Researcher: The target is an alphaproteobacterial member of the phage protein family N4 Gp49/Sf6 gene 66, possibly a single domain: MDSLKLGDAAAAAVSKTDNRVTLDSMIAKVEATEYLWPDVMPHMTICVIRLKNGFSLVGKSAPADPENFDLDLGQKFAFEDAVRQMWPLEGYALRERMAGEA

The starting design is an antibody Fv: VH: QVQLVQSGAEVKKPGASVKVSCKAFGYTFTDSAIHWVRQAPGQGLEWVGWIRPEYGLTKYAQKFQGRVTMTRDTSISTAYMELSRLRSDDTAVYYCARLPLPPKEGDNIVWGQGTMVTVSS VL: DIQMTQSPSSVSASVGDRVTIACRASQDIINYLNWYQQRPGKAPQLLIYAASRLQSGVPSRFSGSGSGTDFTLTINSLQPEDFATYYCQQFRNLPVTFGGGTKLEIK

A model of the two together, with the target as the first chain:
Amino acid sequence: MDSLKLGDAAAAAVSKTDNRVTLDSMIAKVEATEYLWPDVMPHMTICVIRLKNGFSLVGKSAPADPENFDLDLGQKFAFEDAVRQMWPLEGYALRERMAGEA
Amino acid sequence: QVQLVQSGAEVKKPGASVKVSCKAFGYTFTDSAIHWVRQAPGQGLEWVGWIRPEYGLTKYAQKFQGRVTMTRDTSISTAYMELSRLRSDDTAVYYCARLPLPPKEGDNIVWGQGTMVTVSS
Amino acid sequence: DIQMTQSPSSVSASVGDRVTIACRASQDIINYLNWYQQRPGKAPQLLIYAASRLQSGVPSRFSGSGSGTDFTLTINSLQPEDFATYYCQQFRNLPVTFGGGTKLEIK
Repeated sequence: MDSLKLGDAAAAAVSKTDNRVTLDSMIAKVEATEYLWPDVMPHMTICVIRLKNGFSLVGKSAPADPENFDLDLGQKFAFEDAVRQMWPLEGYALRERMAGEA
Repeated sequence: QVQLVQSGAEVKKPGASVKVSCKAFGYTFTDSAIHWVRQAPGQGLEWVGWIRPEYGLTKYAQKFQGRVTMTRDTSISTAYMELSRLRSDDTAVYYCARLPLPPKEGDNIVWGQGTMVTVSS
Repeated sequence: DIQMTQSPSSVSASVGDRVTIACRASQDIINYLNWYQQRPGKAPQLLIYAASRLQSGVPSRFSGSGSGTDFTLTINSLQPEDFATYYCQQFRNLPVTFGGGTKLEIK
């Protein structure tokens, strides 16, 4: 999703140090993906990601009108929905590391 | 004009590996998945897997899991499929394809010309 | 995985005939189905998408119908260029799967 890229670019533009969570760093932590299409809502795409540390997240995407189902875009949007959830977790982890160095 | 151009035919011995390239023209390479589909002589179409070039995400058919690796180089708009530990029944034409599913106006299904891989002793 | 079964595996027909090719899915795929034509030595080409929608540039003698698990490709008034192999393909979910193909032959 372009919103992830826009957010990452905006953060880079105002950064004064290298202490930030980047989109590239989050993508690099994804170890595996799996996609599911539930029978009760077959136009919904669910994406499960597993991170290299064993943690997992779930993203989803569905068009409001089932006639607008798109297999490829559904996968893209569900994956990006899962990755977006990493940002606050990675930010907390970064802050903990910085506090330990003080 | 959207076009996919594949590398040339390969002849390999059992146990070897092959790497087929697929160069994209006429569209933004990172916007669509590239699917790999093979066809053994006289046989039907068999999906091998796909790669989404934007992040390099892949998914492989269970049959090929552990023997296939799909990669890409976004700087030259090229996808690759590598199949290892080749066997005689891997002899097939290997296609790359841009498959928007479903196709949309201005966003059509396009197949590469195919790459023949022959595995013989 | 969603299995796609085509029938018949081959058909012999004459120019001018009407031919019907069936495709059955192992589970409900709504209308998420494409039909392809493949001539010898060539890559597949899309004929029908979303079960019934004709791809641009495809002659109107081709039509598709069905939903759920049972689908049909119909060719009215066969022409010499229609002798080829035809594949159905589902796109409801991964892995993308194809039918086994139907070879359409002269006579």

Numbering is sequential along each chain. How does the design sit?

Modeller: The structures and binding effects are all computed rather than measured, so they may be mistaken. Heavy-chain CDR-H2 lies against the target helix carrying Asp72, Lys76, Phe79 and Glu80. In CDR-H3, heavy-chain Leu101 hydrogen-bonds to target Leu71, backbone to backbone. Light-chain CDR-L3 covers the target loop from Trp37 to Pro42, while CDR-L1 touches target Pro42 and Phe69.

Researcher: The first candidate is heavy-chain L57V, in CDR-H2, where the leucine rests on target Phe79. True or false: it binds less well than the start.

Modeller: False; it is predicted to bind about as well. Valine keeps target Phe79 and adds strand residue Thr33, while heavy-chain Lys59 gains a salt bridge to target Glu34. These contacts bring no clear benefit, and the start remains the baseline.

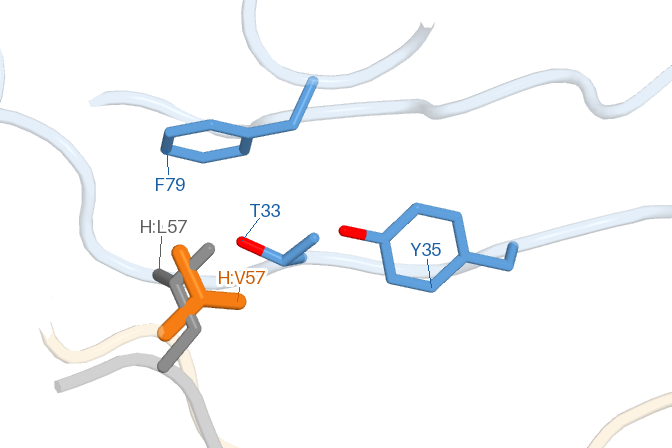
Heavy-chain L57V near target Thr33, Tyr35 and Phe79, with the old side chain gray, the new one orange and target residues blue. Dashes in these pictures mark polar contacts in a single prediction; the text counts only contacts that most of the models share.

Researcher: In CDR-L3, light-chain Arg92 forms a salt bridge with target Asp39 and touches Pro42, while light-chain Asn93 lies against target Trp37. Do R92F and N93I together reduce affinity?

Modeller: Yes, predicted affinity falls, so neither is kept. No reliable pose emerges. Losing the salt bridge is a plausible cost, but this pair alone cannot separate the swaps.

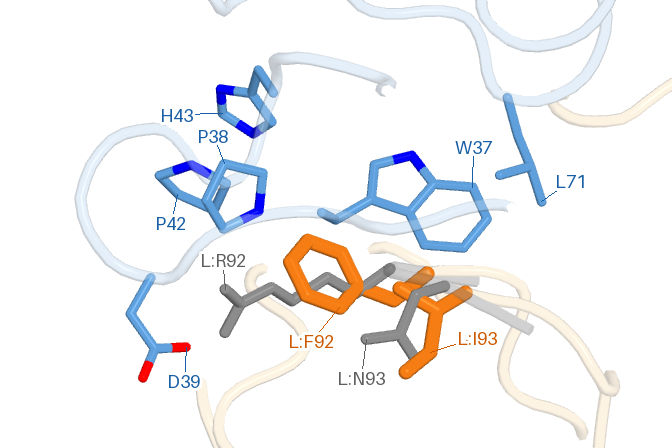
Light-chain R92F and N93I near target Trp37, Asp39 and Pro42.

Researcher: Heavy-chain Arg52, in CDR-H2, bonds to both the carboxylate and backbone of target Asp72 and lies against Lys76. Does R52E improve complementarity?

Modeller: Yes, modelled binding improves, making this the baseline. Glutamate gives up target Asp72 and forms a salt bridge with Lys76. Heavy-chain Ala33 and His35 now meet target Asp72, and the heavy-chain Thr30 backbone hydrogen-bonds to target Lys76. An acid probably suits that lysine better than another positive charge did.

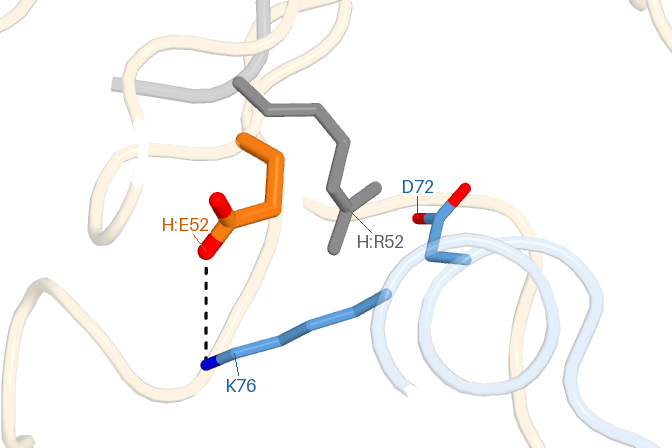
Heavy-chain R52E with target Asp72 and Lys76.

Researcher: In CDR-H3, heavy-chain Leu99 grazes target Asp72, and heavy-chain Pro100 has no lasting contact. Describe the consequence of L99H with P100H.

Modeller: None, as predicted. Heavy-chain His99 only brushes target Asp72, and heavy-chain His100 skims target Asp70 and Leu73, although light-chain Phe91 gains contact with target Leu71. Both swapped positions seem peripheral, and the baseline stays.

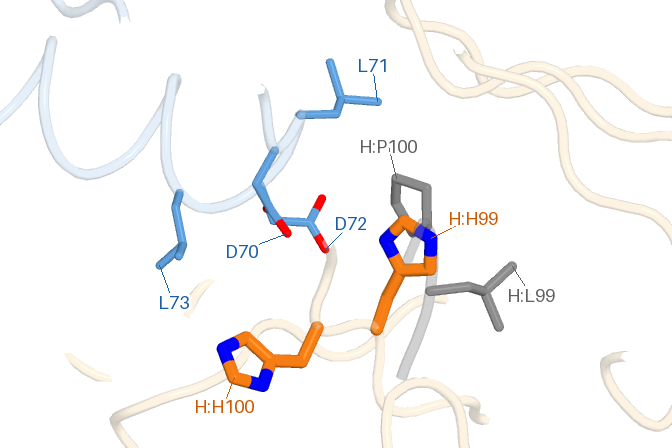
Heavy-chain L99H and P100H beside target Asp70, Leu71, Asp72 and Leu73.

Researcher: What's the binding verdict on light-chain N93I alone, replacing the asparagine against target Trp37?

Modeller: Indifferent: no real change is predicted, and it is set aside. Isoleucine rests on the same tryptophan. That suggests light-chain R92F caused the earlier pair's decline, though the baseline has since changed.

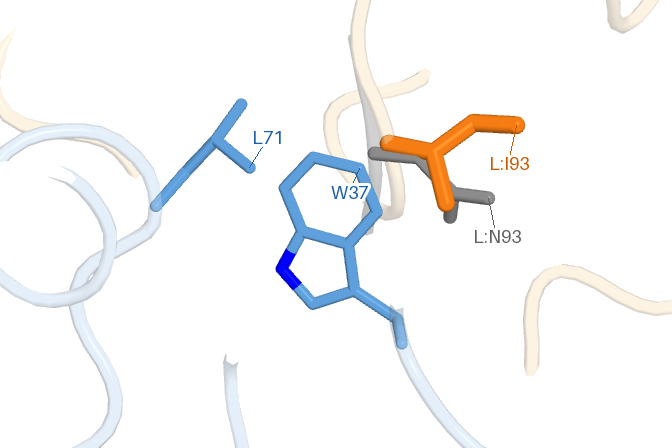
Light-chain N93I with target Trp37 and Leu71.

Researcher: Heavy-chain Glu54, in CDR-H2, forms salt bridges with target Lys5 and Lys76 but sits near the like-charged Glu80. Light-chain Arg92 meets target Asp39 and Pro42. True or false: heavy-chain E54H with light-chain R92T falls short of the baseline.

Modeller: True, it is predicted to bind less well and is dropped. Histidine hydrogen-bonds to target Asp2 and Lys5, while threonine only skims the target surface. The salt bridges at both positions disappear, as does the heavy-chain Thr30 bond to target Lys76. Lost charge pairing may explain the decline, with either swap contributing.

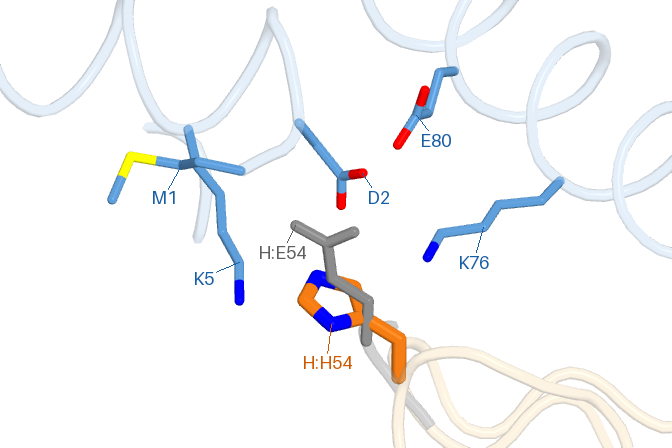
Heavy-chain E54H among target Asp2, Lys5, Lys76 and Glu80.

Researcher: Next door, heavy-chain Tyr55 nestles against target Ile27, Lys76, Phe79 and Glu80, hydrogen-bonding to that glutamate. Does Y55V reduce affinity?

Modeller: Yes, the predicted loss is large, so tyrosine stays. The complex cannot be placed with confidence, but valine is presumably too short to fill the space between these helical residues, and it has no hydroxyl to offer.

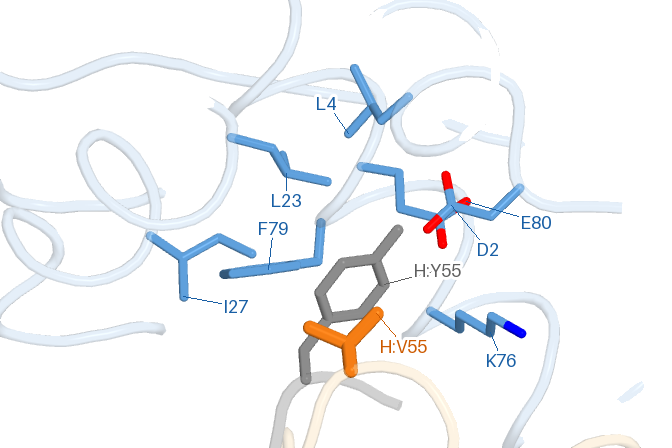
Heavy-chain Y55V near target Ile27, Lys76, Phe79 and Glu80.

Researcher: Return to heavy-chain Glu54, paired with target Lys5 and Lys76. Does E54Q improve complementarity?

Modeller: No, computed binding is essentially unchanged, and glutamate stays. Glutamine touches and hydrogen-bonds to target Asp2 and Lys76. Those bonds, with less repulsion from target Glu80, may offset the lost salt bridges.

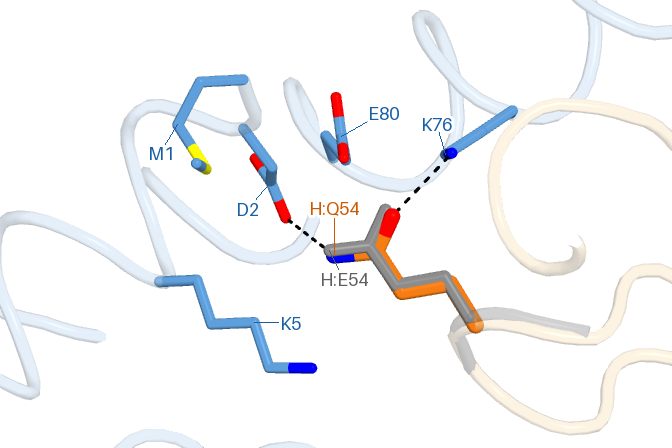
Heavy-chain E54Q among target Asp2, Lys5, Lys76 and Glu80.

Researcher: Heavy-chain Lys59, further along CDR-H2, has no persistent target contact in the baseline. A verdict on the effect of K59T?

Modeller: Neutral, by prediction. Threonine just grazes target Gln75, and heavy-chain Trp50 loses its hydrogen bond to target Asp72 at no evident cost. The lysine seems to contribute little here, and the baseline is unchanged.

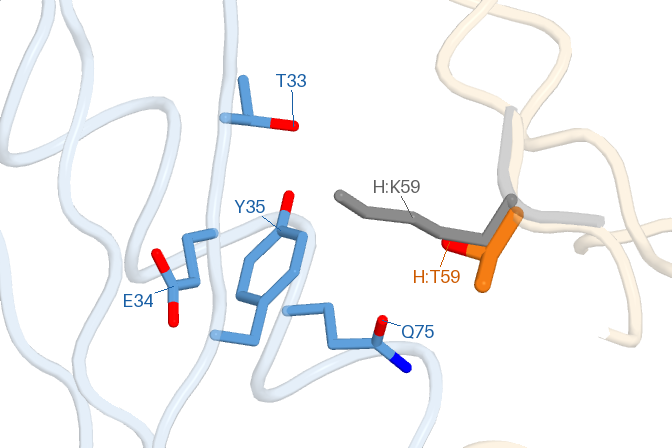
Heavy-chain K59T near target Thr33, Glu34, Tyr35 and Gln75.

Researcher: Heavy-chain L57V comes up again, now on the baseline carrying R52E, where the leucine still rests on target Phe79. What's the verdict?

Modeller: Favorable: stronger predicted binding, and the swap is carried forward. Valine fits against target Thr33, Tyr35 and Phe79. Heavy-chain Pro102 gains target Phe69, while packing is lost between heavy-chain Trp50 and target Asp72, and between light-chain Arg92 and target Pro42. Since this swap was neutral before, R52E may seat the loop so that a shorter, branched side chain fits the target strand better.

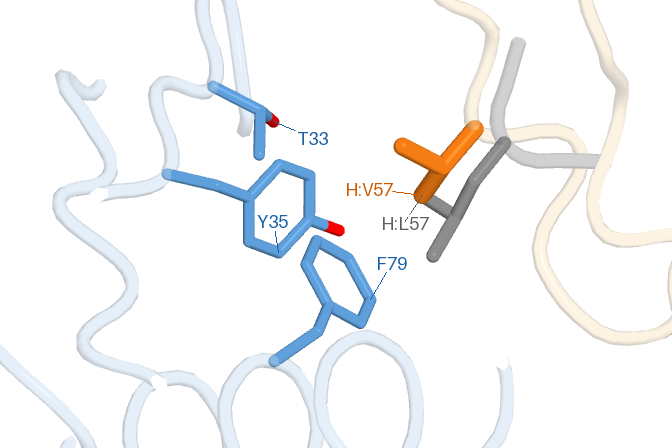
Heavy-chain L57V with target Thr33, Tyr35 and Phe79.

Researcher: Light-chain Leu94, in CDR-L3, sits against target Trp37 and Gln75. True or false: with L94F, the candidate no longer binds as well as the baseline.

Modeller: True, modelled binding weakens, so leucine stays. Phenylalanine keeps both partners and also reaches target Leu71, so the contacts don't explain the loss. The ring may be too bulky for the space.

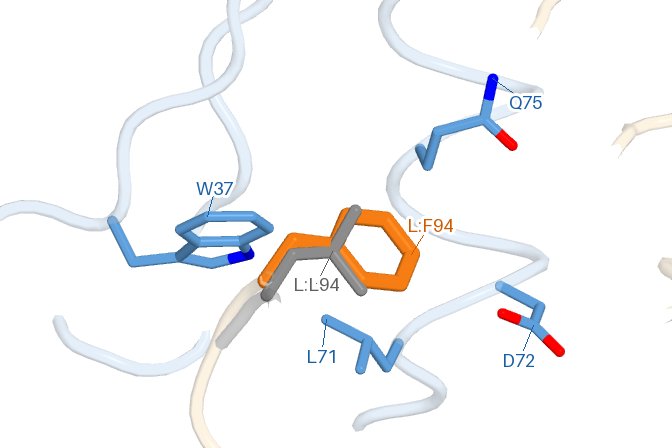
Light-chain L94F beside target Trp37, Leu71 and Gln75.

Researcher: Light-chain Arg92 still has its salt bridge to target Asp39. Does R92Y reduce affinity?

Modeller: Yes, it is expected to, and arginine is retained. Tyrosine leans on target Pro42 but cannot form the salt bridge. Aromatic packing apparently does not repay the loss of a positive charge beside that aspartate.

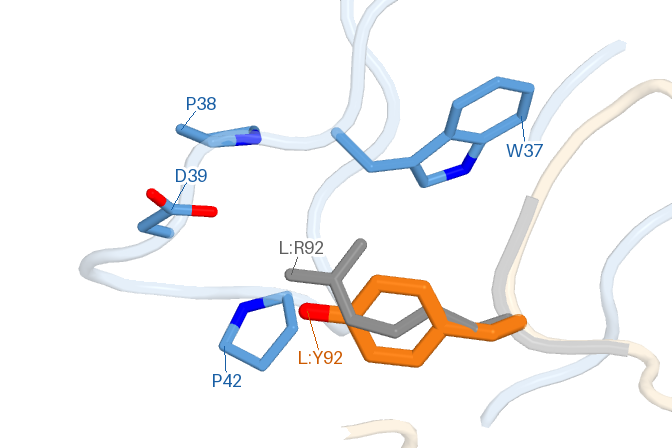
Light-chain R92Y near target Trp37, Asp39 and Pro42.

Researcher: Light-chain N93G removes the side chain lying against target Trp37. Does that improve complementarity?

Modeller: No, predicted binding stays about level, and the baseline holds. Glycine hardly reaches target Trp37 or Leu71. Light-chain Arg92, however, gains a hydrogen bond to the target Trp37 backbone and contact with Pro42, which may compensate.

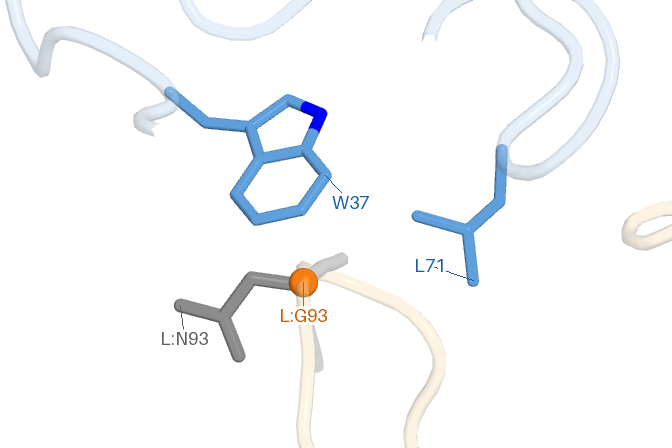
Light-chain N93G with target Trp37 and Leu71.

Researcher: This candidate combines heavy-chain Y55Q with light-chain L94H. The tyrosine meets target Ile27, Lys76, Phe79 and Glu80, and the leucine meets target Trp37 and Gln75. The consequence?

Modeller: Decline, predicted to be steep, so both are discarded. There is no dependable pose to inspect. Each swap puts a more polar group into a packing position, which probably hurts, but their shares cannot be separated.

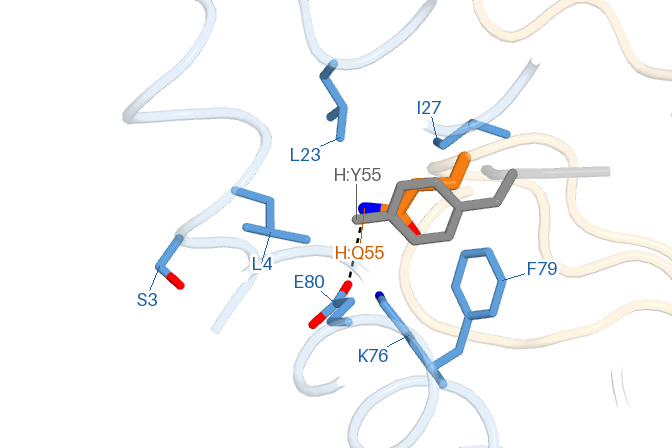
Heavy-chain Y55Q near target Ile27, Lys76, Phe79 and Glu80.

Researcher: Heavy-chain Asp31, in CDR-H1, brushes target Leu73 and Lys76, while light-chain Arg92 pairs with target Asp39. What's the verdict on heavy-chain D31F with light-chain R92I?

Modeller: Unfavorable: much weaker predicted binding, and neither is kept. The binding geometry is uncertain. Isoleucine cannot pair with target Asp39, which fits the other losses when that arginine is replaced, but the new phenylalanine could carry its own cost.

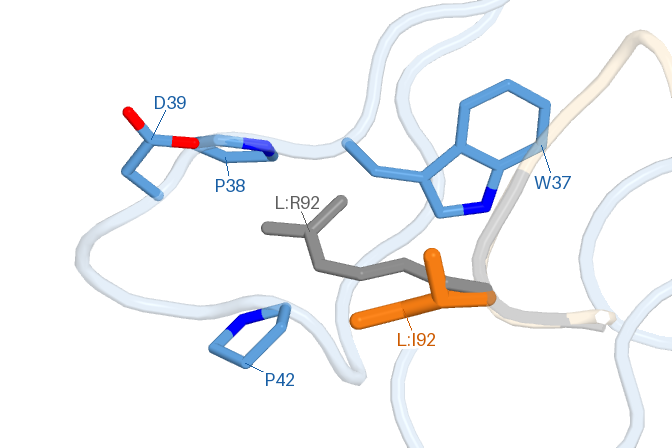
Light-chain R92I near target Trp37, Asp39 and Pro42.

Researcher: In CDR-H1, heavy-chain Thr30 bonds through its backbone to target Lys76. Heavy-chain Tyr55 touches that lysine along with target Ile27, Phe79 and Glu80. True or false: T30S with Y55H binds less well than the baseline.

Modeller: True, far less well in the prediction, so the baseline stands. Serine only grazes target Lys76, and heavy-chain Val57 loses target Thr33. Yet histidine keeps the tyrosine's packing partners and hydrogen-bonds to target Asp2 and Glu80, so the contacts hardly explain so large a drop. The smaller ring may fill the site poorly, though the serine could also contribute.

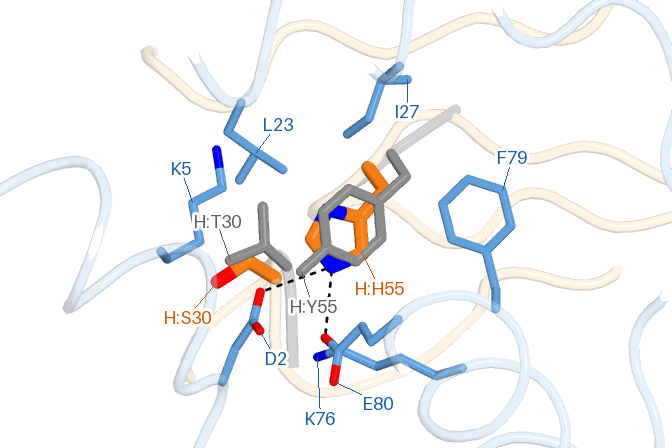
Heavy-chain Y55H and T30S with target Asp2, Ile27, Lys76, Phe79 and Glu80.

Researcher: Heavy-chain Pro102, in CDR-H3, rests on target Phe69, and light-chain Asn93 on target Trp37. Does heavy-chain P102S with light-chain N93Q reduce affinity?

Modeller: No, it raises predicted affinity, and both swaps join the baseline. Serine hydrogen-bonds to the target Phe69 backbone and touches Asp70, while glutamine stays on target Trp37. Heavy-chain Pro103 now lies against target Glu67 and Phe69, and heavy-chain Lys104 hydrogen-bonds to target Asn68. Replacing a rigid proline may let CDR-H3 follow this target loop more closely, but neither swap appears alone, so the credit belongs to the pair.

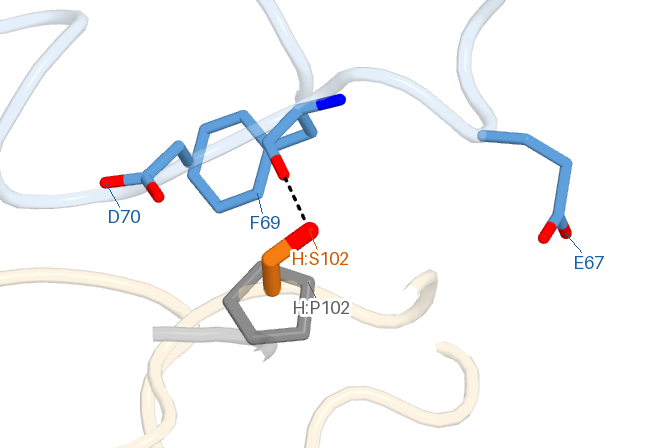
Heavy-chain P102S beside target Glu67, Phe69 and Asp70.

Researcher: Which design comes out best overall?

Modeller: The one with heavy-chain R52E, L57V and P102S and light-chain N93Q. It is predicted to bind far better than the start, with a confidently modelled interface. Its sequence is: VH: QVQLVQSGAEVKKPGASVKVSCKAFGYTFTDSAIHWVRQAPGQGLEWVGWIEPEYGVTKYAQKFQGRVTMTRDTSISTAYMELSRLRSDDTAVYYCARLPLSPKEGDNIVWGQGTMVTVSS VL: DIQMTQSPSSVSASVGDRVTIACRASQDIINYLNWYQQRPGKAPQLLIYAASRLQSGVPSRFSGSGSGTDFTLTINSLQPEDFATYYCQQFRQLPVTFGGGTKLEIK

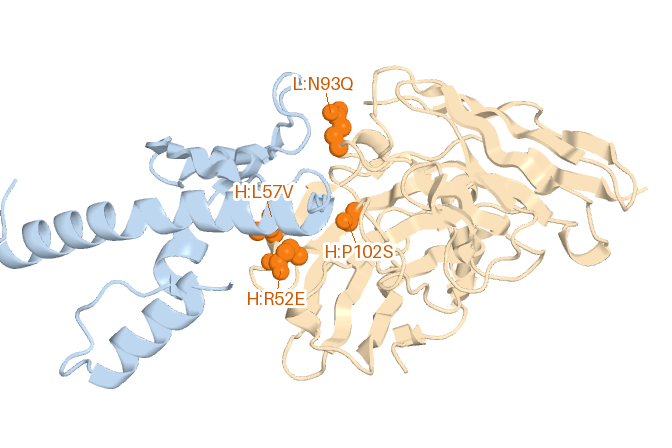
The whole final complex, with the target pale blue, the binder pale orange and side chains that differ from the start as orange spheres.

Researcher: So what does this target want from a binder?

Modeller: Along its helix, the predictions favor glutamate at heavy-chain position 52 to pair with target Lys76, and tyrosine at heavy-chain 55 to cover target Ile27 and Phe79 and bond to Glu80. With that glutamate present, they prefer a compact valine at heavy-chain 57, between the target's strand and helix.

At the target loops, they favor arginine at light-chain 92 facing target Asp39, and leucine at light-chain 94 against target Trp37. They also favor serine at heavy-chain 102, bonding to the target backbone, in combination with glutamine at light-chain 93. There is latitude at light-chain 93 and heavy-chain 59, 99 and 100, and heavy-chain 54 accepts glutamine.

The predictions argue against arginine beside target Lys76, a bulky ring at light-chain 94, an uncharged residue at light-chain 92, and above all a smaller side chain in place of heavy-chain Tyr55.